User: The target is a bacterial DUF3768 domain-containing protein: MSGQNQATDEASHTARVRELNDAFRKAPHARGKFCLTRGIAAMPMSTQLAILHRVMTFDAFTEDNDPYQEHNFGGFEYSDQKMFWKIDYYDRACEYGSDDPSDPTQTTRVMTIMLASEY

My starting design is an 80-residue minibinder: QLQFFNEEDGGYVYNPNSKSPRNLMLKAFFAIMDALAAFVDSVKKALGADGDDEEDKKILKKVEKKVLKLKNLAIEILSQ

Computed backbone of the complex, before any changes:
Amino acid sequence: MSGQNQATDEASHTARVRELNDAFRKAPHARGKFCLTRGIAAMPMSTQLAILHRVMTFDAFTEDNDPYQEHNFGGFEYSDQKMFWKIDYYDRACEYGSDDPSDPTQTTRVMTIMLASEY
Amino acid sequence: QLQFFNEEDGGYVYNPNSKSPRNLMLKAFFAIMDALAAFVDSVKKALGADGDDEEDKKILKKVEKKVLKLKNLAIEILSQ
Repeated sequence: MSGQNQATDEASHTARVRELNDAFRKAPHARGKFCLTRGIAAMPMSTQLAILHRVMTFDAFTEDNDPYQEHNFGGFEYSDQKMFWKIDYYDRACEYGSDDPSDPTQTTRVMTIMLASEY
Repeated sequence: QLQFFNEEDGGYVYNPNSKSPRNLMLKAFFAIMDALAAFVDSVKKALGADGDDEEDKKILKKVEKKVLKLKNLAIEILSQ
């Protein structure tokens, strides 16, 4: 495929990936695997919950920080510390990367929340 | 075949079957978030059946503001 048809197919694929990522971020316990890095996990529980809620409600995507429009990475400050979150796409066995992140039957999503210094 | 994280690195992997205090707190948090989402959905359905678009928007906006306050209260309580 080339030209307009290829661009349209890529836009449809990207929109599908974005939809799956948004749904997952808003309910990480129900739609994939959810992890905290050492720096986050060492914080008080109140801070961990507040950070998690910020990730679940995150909407500050820009062309600079989300250039592929997949909504698979973001960052924010909490208590003067910069934090990142990301979504990675694995196969169902979590052994290798997914062959098609737009297909949830082939994909296990893993979300990780971390300090920027841990990225 | 690599797990992205494990607890040997000092990190945490959410496991809904774990009895750890952190995991029980996260389960409680998610259960509350799910219940509040379901409540908002129920309000939307009730309003959609009853009519005036502008009045329905005002009511829904008020409900969403109160739900946000409840989410913040839940975080405070669970962090005790």

Where do they meet?

Model: The binder's opening loop runs along the target strand Phe34 to Leu36, pairing backbone to backbone. Its two helices cover a largely hydrophobic helical surface including target Met45, Leu49 and Leu52, and the first also reaches target Pro28 and His29. All structures and binding effects here are computed, not measured.

User: Is the D9P, Y14E mutant worth synthesizing for tighter binding?

Model: No, it is predicted to bind far worse. Binder Asp9 hydrogen-bonds through its backbone to target Arg38, while Tyr14 rests against target His29 and Phe34 and pairs with the latter's backbone. Neither replacement keeps a steady contact, the pose shifts, and binder Tyr12 leaves target Leu36. Losing the strand pairing probably explains the drop.

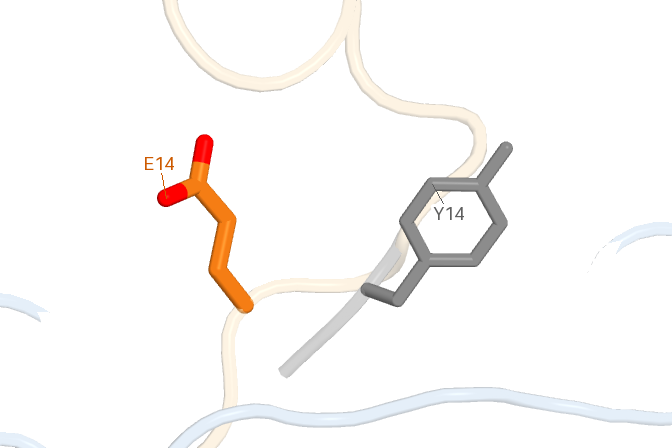
Y14E, with the old binder laid onto the new pose: old side chain gray, new orange, and target residues, blue elsewhere, too distant to draw. Here and below, any dashes link polar atoms that lie close in one sampled model; the text follows the consensus of the predictions, so the two can differ.

User: What is the expected effect of F4A with F29V?

Model: They are expected to diminish binding. In the loop, Ala4 only grazes target Tyr90 and gives up Phe4's contact with target Val110. In the first helix, Val29 keeps target Leu49 but loses Leu52 and Met56. Both substitutions remove hydrophobic bulk, so either could be responsible.

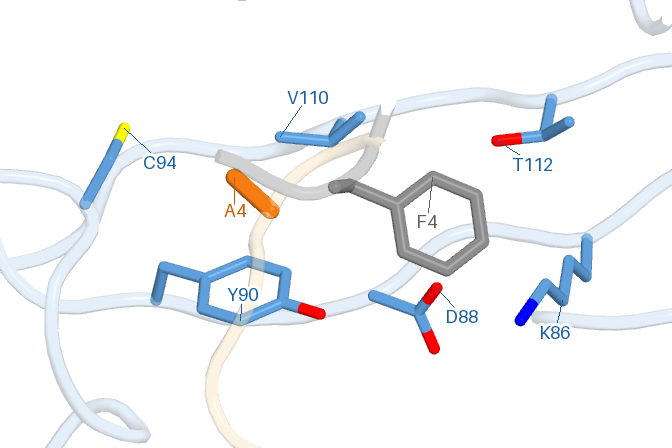
F4A among target residues including Tyr90, Cys94 and Val110.

User: Does F29Q with S79Q bind less well than the start?

Model: Yes, less well in the prediction. Binder Gln29 hydrogen-bonds to the backbone of target Leu49 but abandons Leu52 and Met56, and binder Gln79 only brushes target Ser46. A polar amide seems a poor replacement for a ring on this greasy patch, though its effect is not isolated.

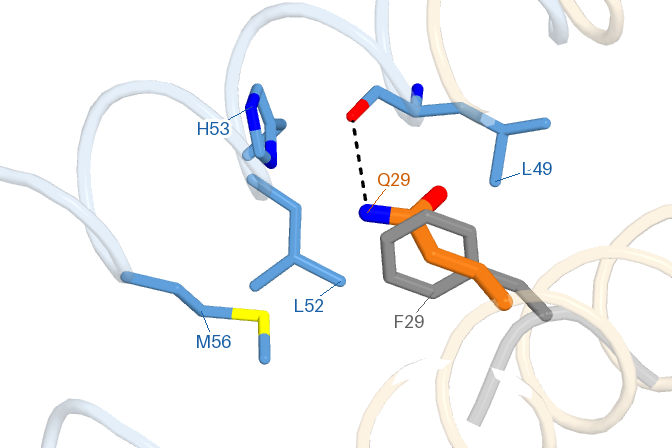
F29Q beside target Leu49, Leu52, His53 and Met56.

User: Which way does binding move with D9K and G10A?

Model: Neither way, as modelled. Binder Lys9 still bonds through its backbone to target Arg38 and adds a bond to target Glu118's backbone, while binder Ala10 stays peripheral. A backbone contact may explain why reversing the charge is tolerated.

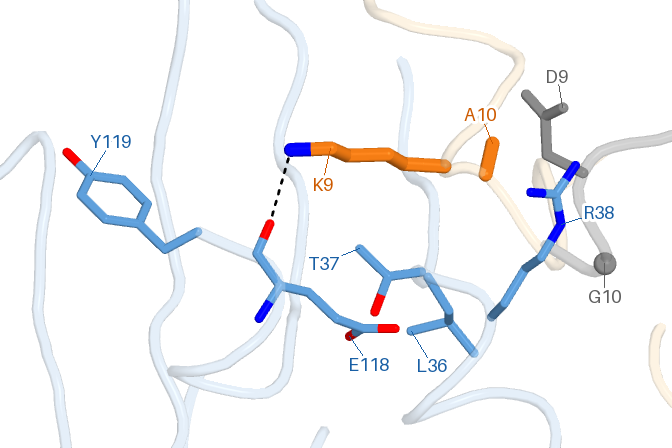
D9K and G10A near target Thr37, Arg38 and Glu118, with the old binder laid onto the new pose.

User: If we swap in Y12F and L26F, does the binder hold on differently?

Model: Yes, it is predicted to hold on better, making this the best design so far. In the first helix, Leu26 rests on target Met45, whereas Phe26 reaches target Phe34, Leu36, Leu49 and Leu52, bridging strand and helix. Binder Phe12 preserves the pairing and packing with target Leu36. The bridging ring is the likelier cause, but the substitutions come together, and both carry forward.

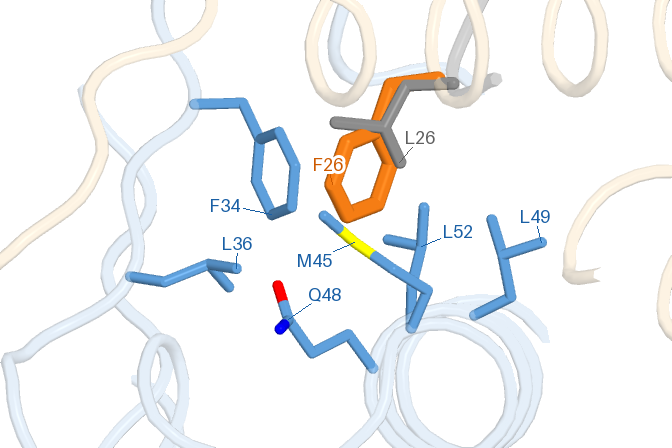
L26F among target Phe34, Leu36, Met45, Leu49 and Leu52.

User: On that background, is Y14F with K45A worth making?

Model: No, it is expected to bind worse. Binder Phe14 retains the tyrosine's contacts with target His29 and Phe34, and binder position 45 has no steady contact either way. Binder Met25 loses target Leu49 and binder Phe30 loses target Phe34, but the substituted residues' own contacts do not explain the decline.

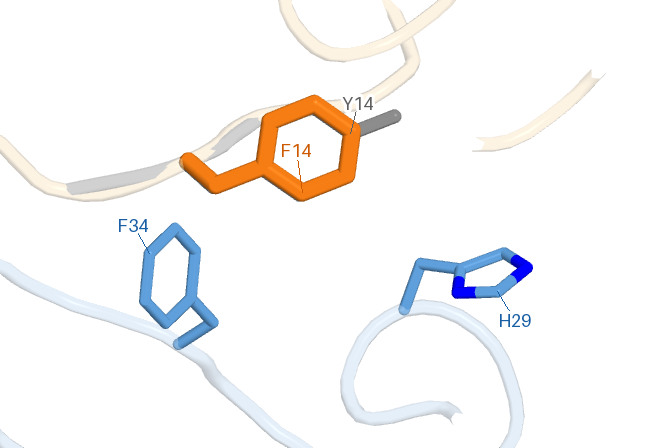
Y14F beside target His29 and Phe34.

User: What should I expect from F4Y with D9T?

Model: Essentially no effect on predicted binding. Binder Tyr4 loses the packing against target Tyr90, and binder Thr9 loses the bond to target Arg38. Neither loop contact appears indispensable.

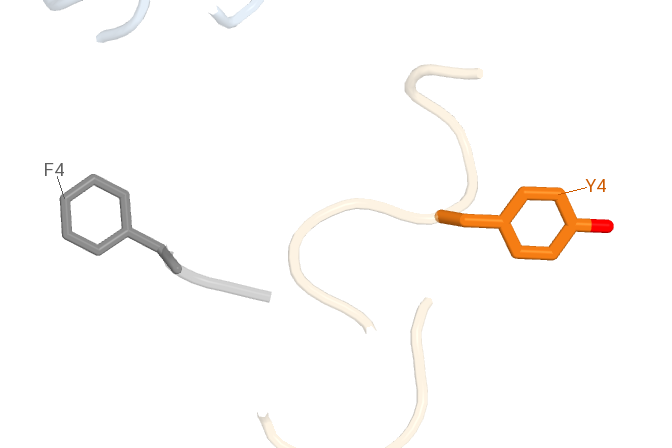
F4Y, with the old binder laid onto the new pose and no target residue near enough to draw.

User: Does F4L with L78Y bind less well than the best design so far?

Model: Yes, computed binding is weaker. Binder Leu4 leaves target Tyr90. In the second helix, Tyr78 leans more fully on target Leu49, but neighbouring Ser79 loses target Met45 and Ser46. Since the previous mutant tolerates losing target Tyr90, the disturbed helix end may matter more.

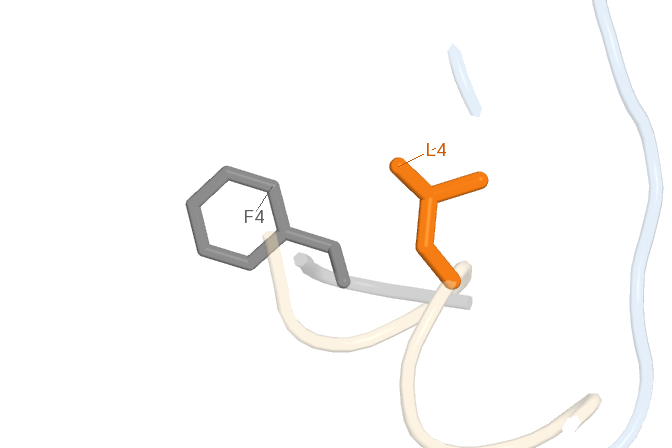
F4L, with the old binder laid onto the new pose and no target residue within drawing range.

User: In which direction do F12I and L78F take binding?

Model: Downward: predicted binding deteriorates. Binder Ile12 stays paired with target Leu36 and adds target Ala41. Binder Phe78 settles against target Leu49, and binder Ser79 again loses its packing. This hints that a ring at 78 is awkward, although the isoleucine could contribute.

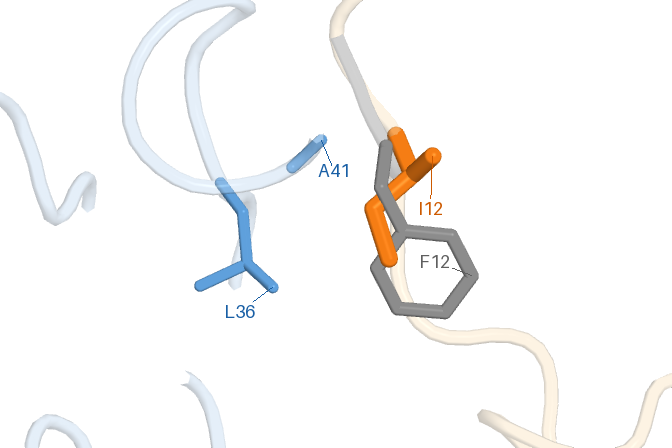
F12I beside target Leu36 and Ala41.

User: Do D9E and F12D change the binder's grip?

Model: Yes, its modelled grip is far weaker. Binder Asp12 keeps the backbone bond to target Leu36 but no longer packs against it, and binder Glu9 loses target Arg38. Placing a carboxylate beside a hydrophobic leucine is plausibly the larger cost.

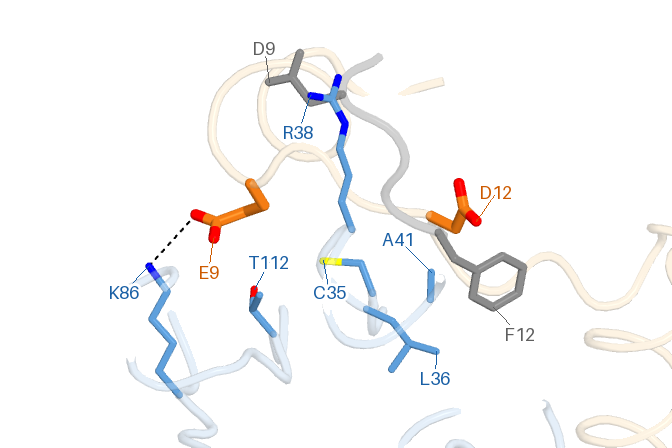
F12D and D9E near target Cys35, Leu36, Arg38 and Ala41.

User: Would F30I with L68M be worth synthesizing?

Model: Probably not; predicted binding looks unchanged. In the first helix, Ile30 keeps the ring's contacts with target Pro28, His29, Phe34 and Leu52, adding Ala27 and Met56, so a branched hydrophobe seems adequate. Binder Met68 gives up only a glancing contact with target His53.

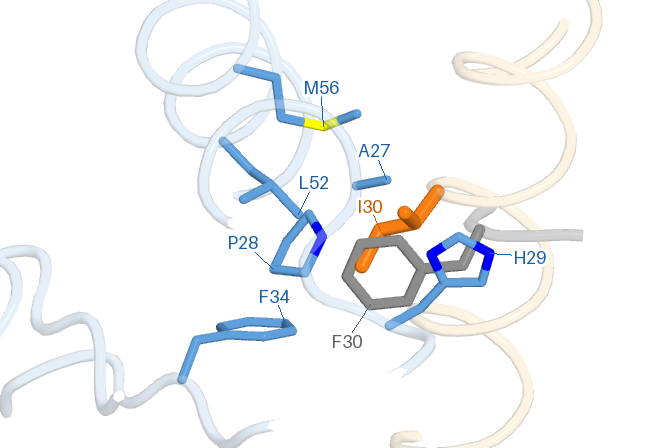
F30I among target Ala27, Pro28, His29, Phe34, Leu52 and Met56.

User: Briefly, what is the expected effect of M25L with F29M?

Model: They are expected to diminish binding greatly. Binder Leu25 keeps target Met45 but loses Leu49, while binder Met29 touches target Leu49, Leu52 and His53, just as Phe29 does. A flexible chain may cover that surface less well than a ring, but the contacts do not explain so large a fall.

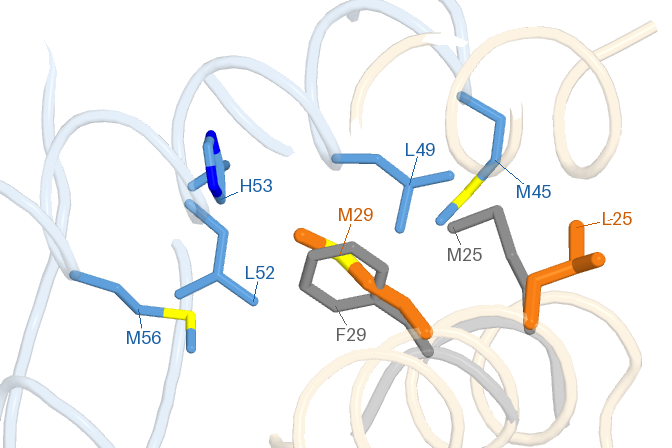
F29M and M25L against target Met45, Leu49, Leu52 and His53.

User: Does the F26Y, I75E mutant bind less well?

Model: Yes, according to the prediction. Binder Tyr26 hydrogen-bonds to target Gln48 and gains Met45 but loses Leu36. In the second helix, Glu75 bonds to target Ala50's backbone while bringing charge beside target Leu49. Burying either polar group may cost more than the new bonds repay.

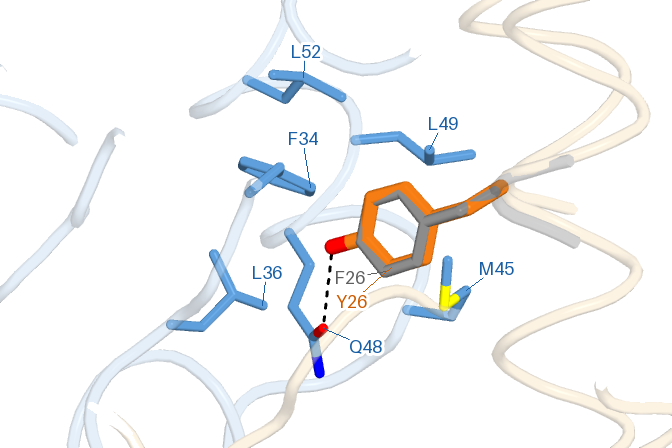
F26Y among target Phe34, Leu36, Met45, Gln48 and Leu49.

User: Does binding go up or down with M25F and K71D?

Model: No directional change is predicted. Binder Phe25 keeps target Met45 and loses Leu49, while binder Asp71 adds a hydrogen bond to target His53. The effects may cancel, or both may be small.

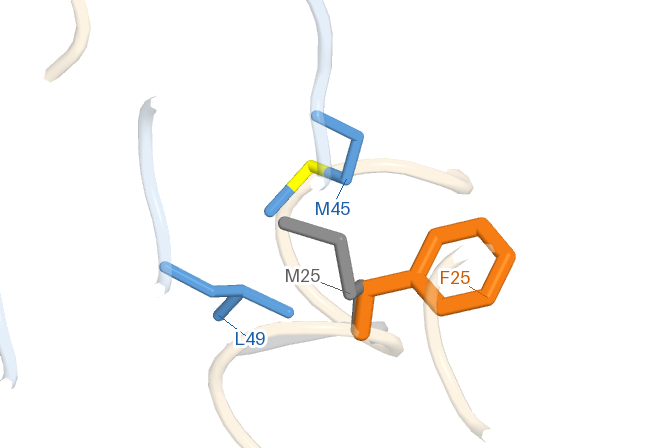
M25F beside target Met45 and Leu49.

User: With D9L and V13A, does the binder hold on differently?

Model: Yes, its predicted hold weakens. Binder Leu9 loses the bond to target Arg38, and Ala13 only skims target Cys35, where valine packs. The Thr9 mutant tolerates losing that bond, which points toward the shortened side chain at binder position 13.

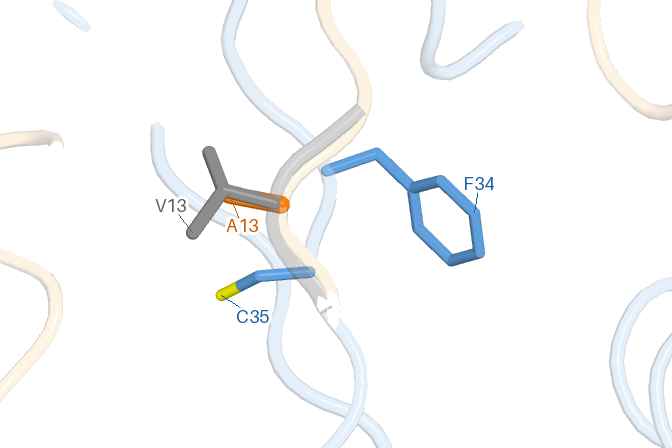
V13A beside target Phe34 and Cys35.

User: Is M25I with D56S worth making for tighter binding?

Model: Yes, likely: it is predicted to bind better and becomes the best design so far. Binder Ile25 touches target Met45 and Leu49, as methionine does, and binder position 56 has no steady contact before or after. Elsewhere, binder Lys71 gains a hydrogen bond to target His53, and binder Ser79 one to target Ser46's backbone. The helices may sit better, but neither substitution can be credited alone. Both carry forward.

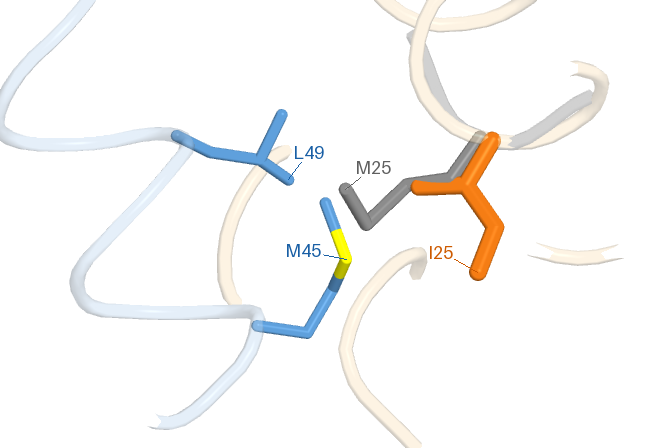
M25I beside target Met45 and Leu49.

User: What effect is expected from adding F30R and L78A?

Model: A large loss of binding is expected. Binder Arg30 keeps target His29 but loses Pro28, Phe34 and Leu52, probably because charge suits this hydrophobic patch poorly. Binder Ala78, like leucine, hardly reaches target Leu49, though the second helix's newly gained hydrogen bonds also disappear.

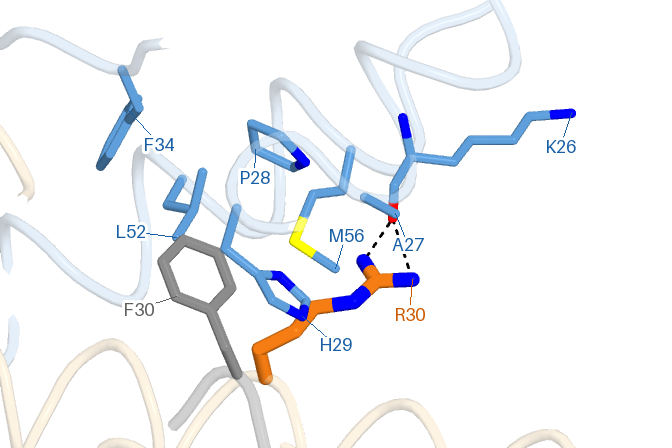
F30R near target Pro28, His29, Phe34 and Leu52.

User: Which design is best overall?

Model: The one carrying Y12F, M25I, L26F and D56S, predicted to bind far better than the start, with a confidently modelled interface: QLQFFNEEDGGFVYNPNSKSPRNLIFKAFFAIMDALAAFVDSVKKALGADGDDEESKKILKKVEKKVLKLKNLAIEILSQ

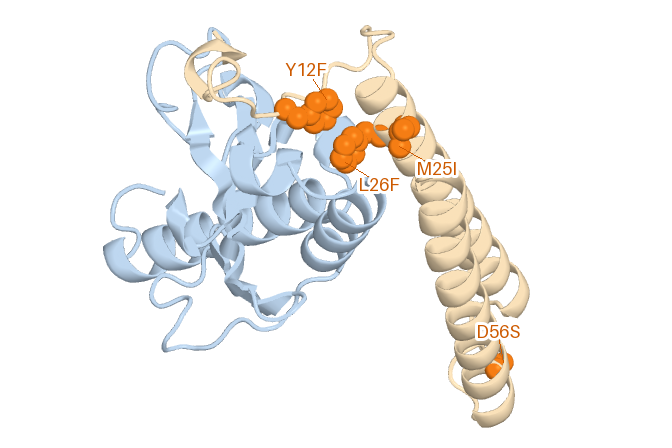
The whole complex, target pale blue and binder pale orange, with side chains that differ from the start as orange spheres.

User: What does this target want from a binder?

Model: The predictions favor a loop paired with the target strand, plus hydrophobic helical packing, though paired substitutions make each preference an inference. In the binder's loop, that means Phe12 on target Leu36, Val13 on target Cys35, and Tyr14 on target His29 and Phe34.

In the first helix, they favor Ile25 on target Met45 and Leu49, Phe26 bridging strand and helix, Phe29 on target Leu49 and Leu52, and phenylalanine or isoleucine at 30. In the second, Lys71 and Ser79 supply hydrogen bonds at the edge.

Binder positions 4 and 9 tolerate some change. The predictions discourage charge at binder positions 12, 14 and 30, added polarity at 26 and 75, shrinking Val13, removing the ring at 29, and adding one at 78.